Interviewer: The target is an Activator of Hsp90 ATPase 1 family protein: MYSTLRYTLESNGTTYENDNINASLLVELISNLELQEFVVLQPSELVEGSMYMQAAALEEPGQMVAEIRLQEGEDGFRHYSCRTTDTTGIIQWFLDYWGKQQLPQLESWQDITHEFD

The starting antibody Fv, numbered sequentially along each chain, is: VH: QVQLVQSGAEVKKPGASVKVSCKASGYTFTLSYMNWVRQAPGQGLEWMGWINPSRGRTNYAQKVQGRVTMTADTSTSTAYMDLRSLRSDDTAVYYCARMVMFAKNYLITVWGQGTTVTVSS VL: DIVMTQTPLSLSVTPGQPASISCKSSQSIVESDGDTYLYWYLQKPGQPPQLLIYKISYRYSGVPDRFSGSGSGTDFTLKISRVEAEDVGIYYCMQLKQKLYTFGQGTKVEIK

Predicted complex (target, then binder):
Amino acid sequence: MYSTLRYTLESNGTTYENDNINASLLVELISNLELQEFVVLQPSELVEGSMYMQAAALEEPGQMVAEIRLQEGEDGFRHYSCRTTDTTGIIQWFLDYWGKQQLPQLESWQDITHEFD
Amino acid sequence: QVQLVQSGAEVKKPGASVKVSCKASGYTFTLSYMNWVRQAPGQGLEWMGWINPSRGRTNYAQKVQGRVTMTADTSTSTAYMDLRSLRSDDTAVYYCARMVMFAKNYLITVWGQGTTVTVSS
Amino acid sequence: DIVMTQTPLSLSVTPGQPASISCKSSQSIVESDGDTYLYWYLQKPGQPPQLLIYKISYRYSGVPDRFSGSGSGTDFTLKISRVEAEDVGIYYCMQLKQKLYTFGQGTKVEIK
Repeated sequence: MYSTLRYTLESNGTTYENDNINASLLVELISNLELQEFVVLQPSELVEGSMYMQAAALEEPGQMVAEIRLQEGEDGFRHYSCRTTDTTGIIQWFLDYWGKQQLPQLESWQDITHEFD
Repeated sequence: QVQLVQSGAEVKKPGASVKVSCKASGYTFTLSYMNWVRQAPGQGLEWMGWINPSRGRTNYAQKVQGRVTMTADTSTSTAYMDLRSLRSDDTAVYYCARMVMFAKNYLITVWGQGTTVTVSS
Repeated sequence: DIVMTQTPLSLSVTPGQPASISCKSSQSIVESDGDTYLYWYLQKPGQPPQLLIYKISYRYSGVPDRFSGSGSGTDFTLKISRVEAEDVGIYYCMQLKQKLYTFGQGTKVEIK
């Protein structure tokens, strides 16, 4: 029941409001990520407990990272990270998160919450 | 557009306090640490500290430890830096600056416009 | 606290000539993860600082390839292979270790 759910998308200092976000944009931005570039996709309310999903290019050629933050308790969170060369997989995670309000399966993702203390 | 907009210039007397605000827009406020950096006239940059808005955690430079409090209001996406017991050598331009954090990439790339604080008798 | 010392403090360069700025830390700034979080910033007159280099040698987006960084441990260098008029300003190195930042004192670069 997300009829009022809205997303914002940040990419390298540019902000796309909900009505300007579409599947083609997500595919294009993620497919063309270069070093230091990133995308952050934030829903207006929690999506299956998640506050946002993000992705960035890493220093090693073709290496990318996807990350997702889940709310934990009233003021806490857990932050998960997945490094991969599979750009198509990251695109699908974003499309599912945005279009279907579904999270990736996080069992193989690394919990990096401690990096934010 | 990612943007940091700071409060206006302040003139204070020694012994007073100043509270500078930094309103963030265009990004997830709790994703990033907010740094405070000051620059005295004709001098270099001096890091003062950061705040993690998602947890309210702070870390301060030794020189200002005990005199500074950094806070964040996530409902308004606004960070604050409160500097107490002002001295004339606290006269400076105070900047807030967003740190983007992805997998060991800690990048300060967006800065506020700066707030001039003048401390004089 | 870690002290970052820059040399020279001032540099006057003929356009098109190289420039080199040294930054030395009072102790190793290699983090426990094996990375070194050493940055270079340029502050142009009347502007906030802008990021040039991170992790010793990686250029930030939009930074021309005439800027290069190198070094390890405690000794770091920023080189500008051919200085242009737009490169005028104050250059700062900055380090991050154990969530504490420290700037160098700055190097003013001028065109003569």

Designer: Every structure and binding outcome here is a computed prediction, with no measurement behind it.

Interviewer: The first step changes H: phenylalanine 102 to leucine and L: arginine 59 to serine (H: and L: mark the heavy and light chains; target residues have no prefix). H:Phe102 rests against Phe38, Gln54 and Ala56, while L:Arg59 has no lasting contact. Could this weaken the interaction?

Designer: Yes, it is predicted to, so the start remains the running best. No reliable bound arrangement emerges. Leucine may cover those strand residues less well than a ring does.

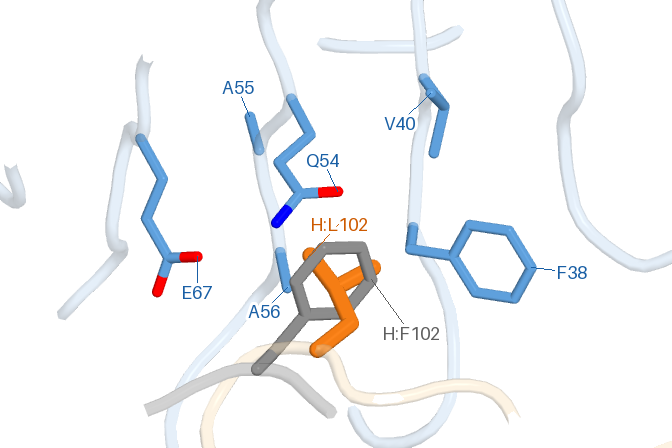
H: phenylalanine 102 to leucine, old side chain gray and new orange, with target Phe38, Gln54 and Ala56 in blue. The close-ups each come from a single predicted structure, whose polar contacts are dashed; some don't hold up in repeat predictions, and the text doesn't count them.

Interviewer: Next come L: tyrosine 54 to phenylalanine and L: tyrosine 60 to arginine. Framework residue L:Tyr54 touches and hydrogen-bonds to Gln36; L:Tyr60 has no regular partner. Where does this variant land relative to the running best?

Designer: On par in predicted binding, so neither is kept. L:Phe54 lies against Leu35 and Gln36, L:Arg60 stays free, and L:Ser61 gains a hydrogen bond to Glu34. The L:Tyr54 hydroxyl seems dispensable.

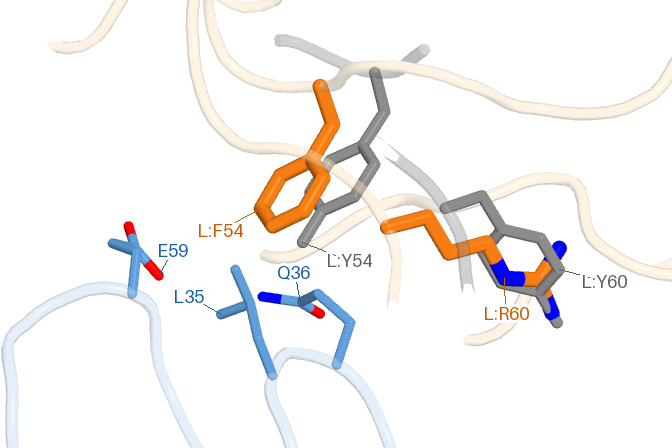
L: tyrosine 54 to phenylalanine and L: tyrosine 60 to arginine, with Leu35, Gln36 and Glu59.

Interviewer: Take H: methionine 101 to leucine with L: tyrosine 60 to phenylalanine. Only the methionine has a steady contact, with Phe116. Is this variant going to bind worse?

Designer: Yes, worse by prediction, and it is dropped. Its placement is uncertain, so contacts cannot explain why. Branched leucine might fit less easily than flexible methionine.

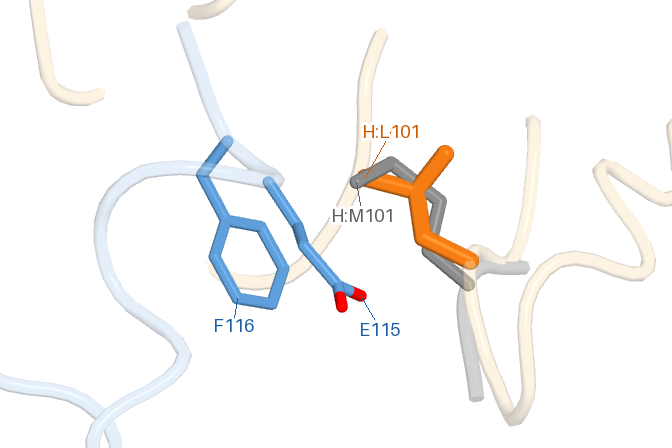
H: methionine 101 to leucine, with Glu115 and Phe116.

Interviewer: Consider H: arginine 55 to histidine and H: leucine 107 to phenylalanine. H:Arg55 leans on Phe77 and forms a salt bridge with Asp117; H:Leu107 touches Gln36. Does affinity go up or down?

Designer: Neither direction, the prediction suggests, so the running best stays. H:His55 hydrogen-bonds to the Phe116 backbone, and H:Phe107 still meets Gln36. New contacts, including one from the H:Ala103 backbone to Arg83, may offset the lost salt bridge.

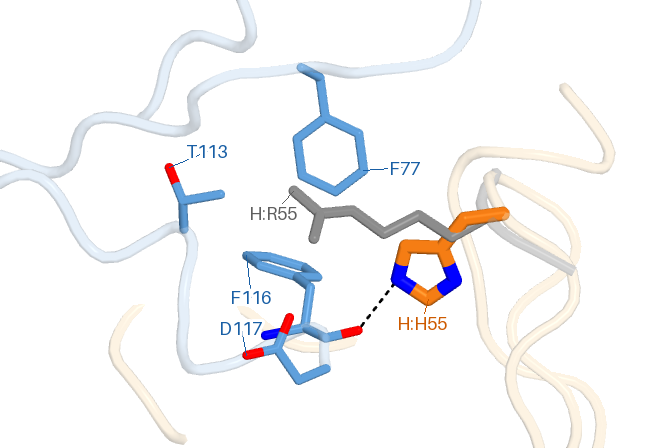
H: arginine 55 to histidine, with Phe77, Phe116 and Asp117.

Interviewer: Suppose we change H: arginine 98 to asparagine and L: lysine 99 to asparagine. H:Arg98 forms a salt bridge with Glu10; L:Lys99 touches Asp117 and hydrogen-bonds to its backbone. What would you expect?

Designer: Expect much weaker binding; both are discarded. No dependable complex is modelled. Removing positive charges beside two acidic residues probably hurts, though their shares cannot be separated.

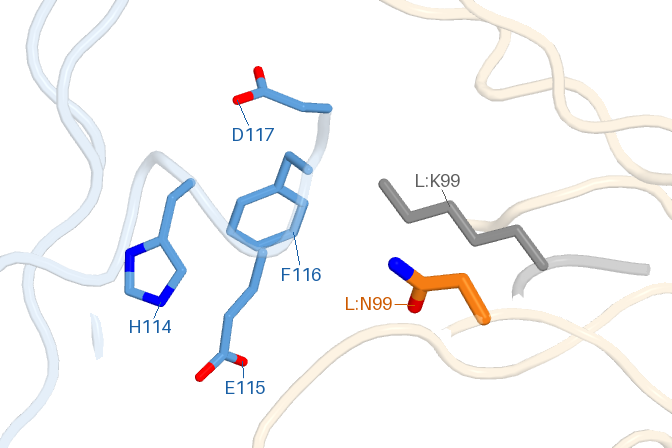
L: lysine 99 to asparagine, with Glu115, Phe116 and Asp117.

Interviewer: Now H: leucine 31 to isoleucine, H: lysine 104 to asparagine and L: aspartate 35 to tyrosine. H:Leu31 sits against Val40 and Tyr52, H:Lys104 grazes Glu115, and L:Asp35 lacks a stable contact. Explain what these do to binding.

Designer: They enhance predicted binding, and all three enter the running best. H:Ile31 keeps both partners, while hydrogen bonds join H:Asn104 to Arg83, L:Tyr35 to Glu60, H:Tyr106 to Glu115 and the H:Met101 backbone to Gln54. Neutral asparagine plausibly suits positive Arg83 better than lysine does, but no substitution can take sole credit.

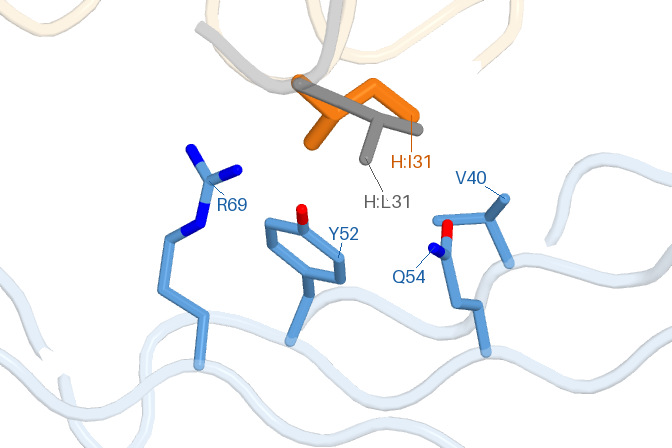
H: leucine 31 to isoleucine, with Val40 and Tyr52.

Interviewer: Then come H: arginine 55 to asparagine and H: phenylalanine 102 to tryptophan. H:Arg55 engages Phe77 and Asp117, and H:Phe102 now contacts Ala56 and Leu58. Could this weaken the interaction?

Designer: Unlikely; it is predicted to strengthen it, and both carry forward. H:Trp102 spans Gln36, Phe38, Ala56 and Val65, so the larger ring probably covers this mostly nonpolar patch better. H:Asn55 only brushes Phe116, but H:Arg57 takes over the Asp117 salt bridge.

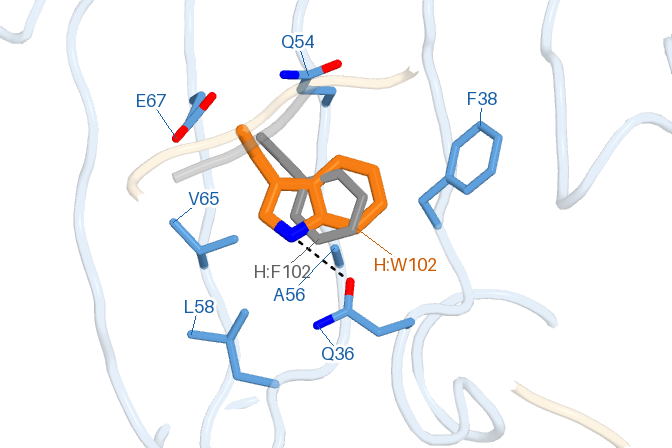
H: phenylalanine 102 to tryptophan, with Gln36, Phe38, Ala56 and Val65.

Interviewer: This step has H: tyrosine 33 to threonine and H: tyrosine 106 to glutamine. H:Tyr33 lies against Phe116 and hydrogen-bonds to the backbone there and at Asp117; H:Tyr106 bonds to Glu115. Where does the variant land?

Designer: Far below the running best in predicted binding, so it is set aside. Neither new residue holds a contact, and H:Asn104 loses its backbone bond to Glu115. The shorter side chains presumably cannot reach the target's C-terminal end.

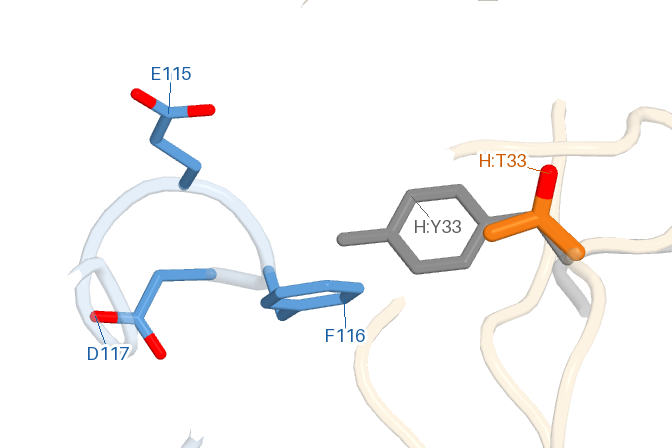
H: tyrosine 33 to threonine, with Glu115, Phe116 and Asp117.

Interviewer: Take H: tyrosine 33 to asparagine, H: arginine 98 to leucine and L: tyrosine 58 to phenylalanine. H:Tyr33 holds Phe116 and Asp117, H:Arg98 pairs with Glu10, and L:Tyr58 touches Glu59. Will this bind worse?

Designer: Yes, far worse by prediction, and none is retained. There is no trustworthy structure to inspect. Both heavy-chain positions figure in earlier setbacks, which suggests, without proving, that the ring and the charge matter.

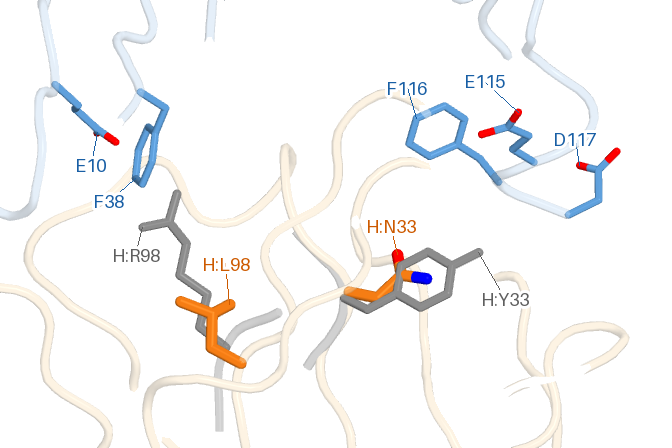
H: tyrosine 33 to asparagine and H: arginine 98 to leucine, with Glu10, Phe116 and Asp117.

Interviewer: Next are H: tyrosine 27 to aspartate, H: isoleucine 31 to serine and H: asparagine 104 to arginine. H:Tyr27 skims Glu10, H:Ile31 covers Val40 and Tyr52, and H:Asn104 bonds to Arg83 and Glu115. In your opinion, is affinity pushed up or down?

Designer: Down sharply, as computed, so the running best stands. The binding arrangement is unresolved. Possible causes are like charges meeting, aspartate near Glu10 and arginine near Arg83, and lost nonpolar surface at H:31.

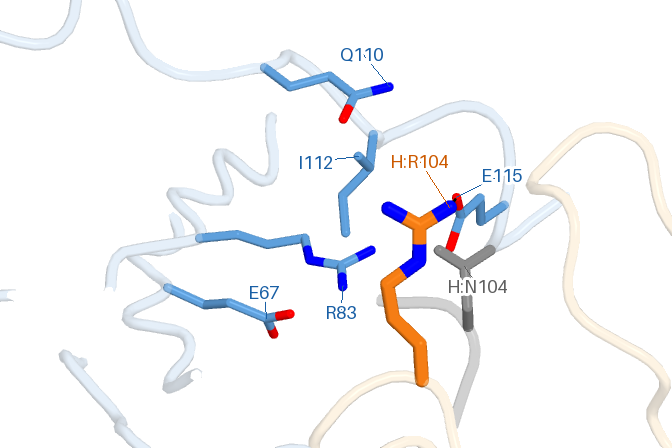
H: asparagine 104 to arginine, with Glu67, Arg83 and Glu115.

Interviewer: Suppose we apply H: tryptophan 102 to glutamine and H: alanine 103 to tyrosine. H:Trp102 lies across Gln36, Phe38, Ala56 and Val65, and the H:Ala103 backbone hydrogen-bonds to Glu67 and Arg83. What would you expect?

Designer: Expect far weaker binding; neither is adopted. H:Gln102 keeps only Phe38 and Ala56. H:Tyr103 meets Leu58, Val65 and Arg83, but its backbone bonds are gone, as are the hydrogen bonds of H:Met101 and H:Asn104. Glutamine probably covers the patch poorly, and bulky tyrosine may displace the loop.

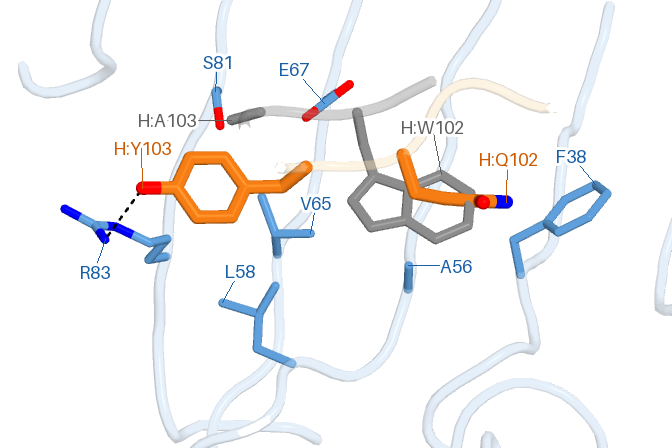
H: tryptophan 102 to glutamine and H: alanine 103 to tyrosine, with Phe38, Ala56, Val65, Glu67 and Arg83.

Interviewer: Consider H: isoleucine 31 to threonine and H: asparagine 105 to phenylalanine. The isoleucine meets Val40 and Tyr52, while the asparagine hardly reaches Leu58 and Glu59. Explain what these do to binding.

Designer: They greatly impair predicted binding and are left behind. H:Thr31 keeps Tyr52 but loses Val40, H:Phe105 merely grazes Glu59, and the H:Asn104 backbone bond to Glu115 disappears. Like serine, threonine may be too small and polar for Val40.

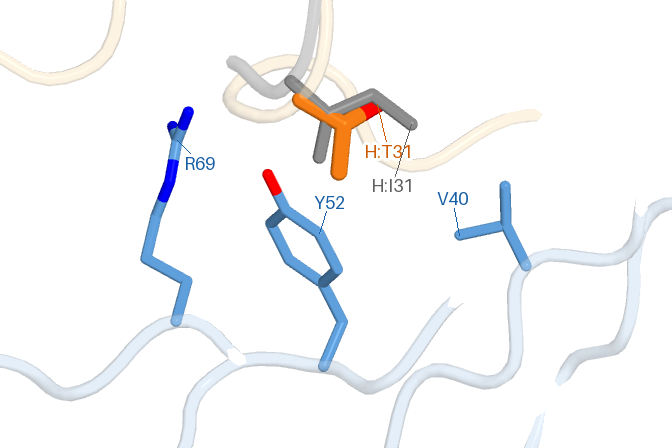
H: isoleucine 31 to threonine, with Val40, Tyr52 and Arg69.

Interviewer: Now H: tryptophan 102 to asparagine and L: tyrosine 35 to alanine. H:Trp102 covers the patch around Phe38, while L:Tyr35 only skims Arg83 in the running best. Could this weaken the interaction?

Designer: Yes, the modelled binding is weaker, so neither is kept. H:Asn102 makes only faint contact with Phe38, Gln54, Ala56 and Glu67, and L:Ala35 has no steady partner. H:Tyr33 no longer rests on Phe116, and H:Tyr106 loses its bond to Glu115. Losing the large ring again seems the likelier cause.

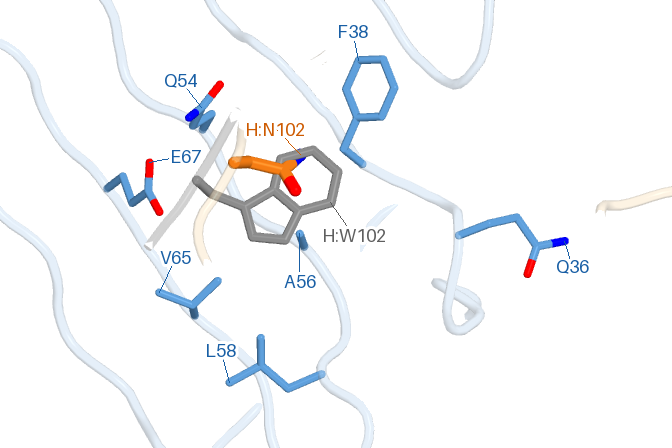
H: tryptophan 102 to asparagine, with Phe38, Gln54, Ala56 and Glu67.

Interviewer: This step has H: serine 54 to alanine and L: tyrosine 54 to proline. H:Ser54 sits against Phe77, and L:Tyr54 touches and hydrogen-bonds to Gln36. Where does the variant land relative to the running best?

Designer: Above it in predicted binding, and both are kept. H:Ala54 stays on Phe77, and L:Pro54 meets Gln36 without the hydrogen bond. The L:Tyr58 backbone now bonds to Gln36, and H:Arg57 settles against Asp117. Alanine may suit the nonpolar ring, and proline may reposition the adjoining CDR-L2, but neither is assessed alone.

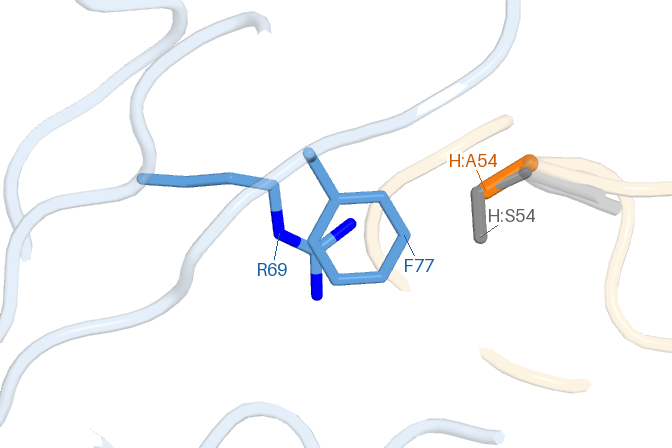
H: serine 54 to alanine, with Arg69 and Phe77.

Interviewer: Which design is best overall?

Designer: That one, predicted to bind far better than the start. It carries H:Ile31, H:Ala54, H:Asn55, H:Trp102, H:Asn104, L:Tyr35 and L:Pro54: VH: QVQLVQSGAEVKKPGASVKVSCKASGYTFTISYMNWVRQAPGQGLEWMGWINPANGRTNYAQKVQGRVTMTADTSTSTAYMDLRSLRSDDTAVYYCARMVMWANNYLITVWGQGTTVTVSS VL: DIVMTQTPLSLSVTPGQPASISCKSSQSIVESDGYTYLYWYLQKPGQPPQLLIPKISYRYSGVPDRFSGSGSGTDFTLKISRVEAEDVGIYYCMQLKQKLYTFGQGTKVEIK

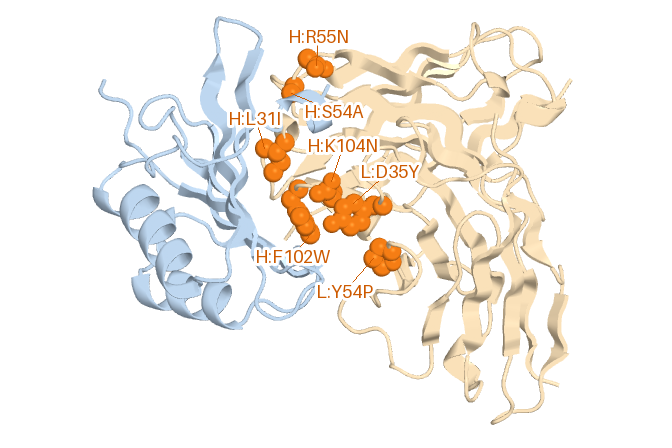
The whole final complex, target pale blue and binder pale orange, with side chains that differ from the start as orange spheres.

Interviewer: What does this target want from a binder?

Designer: Substitutions come in groups here, so each position's role is inferred. On the target's strands, the predictions favor a large aromatic at H:102 in CDR-H3, over Phe38, Ala56 and Val65, and a branched nonpolar residue at H:31 in CDR-H1, against Val40 and Tyr52. At the C-terminal end they favor H:Tyr33 and H:Met101 on Phe116, with H:Tyr106 bonding to Glu115. They also favor positive H:Arg98 by Glu10 and L:Lys99 by Asp117, a small H:103 whose backbone can reach Glu67, and neutral H:Asn104 beside Arg83. H:55 and L:54 appear more tolerant.

They disfavor losing the ring at H:102 or H:33, small polar residues at H:31, bulk at H:103, an uncharged H:98, and positive charge facing Arg83.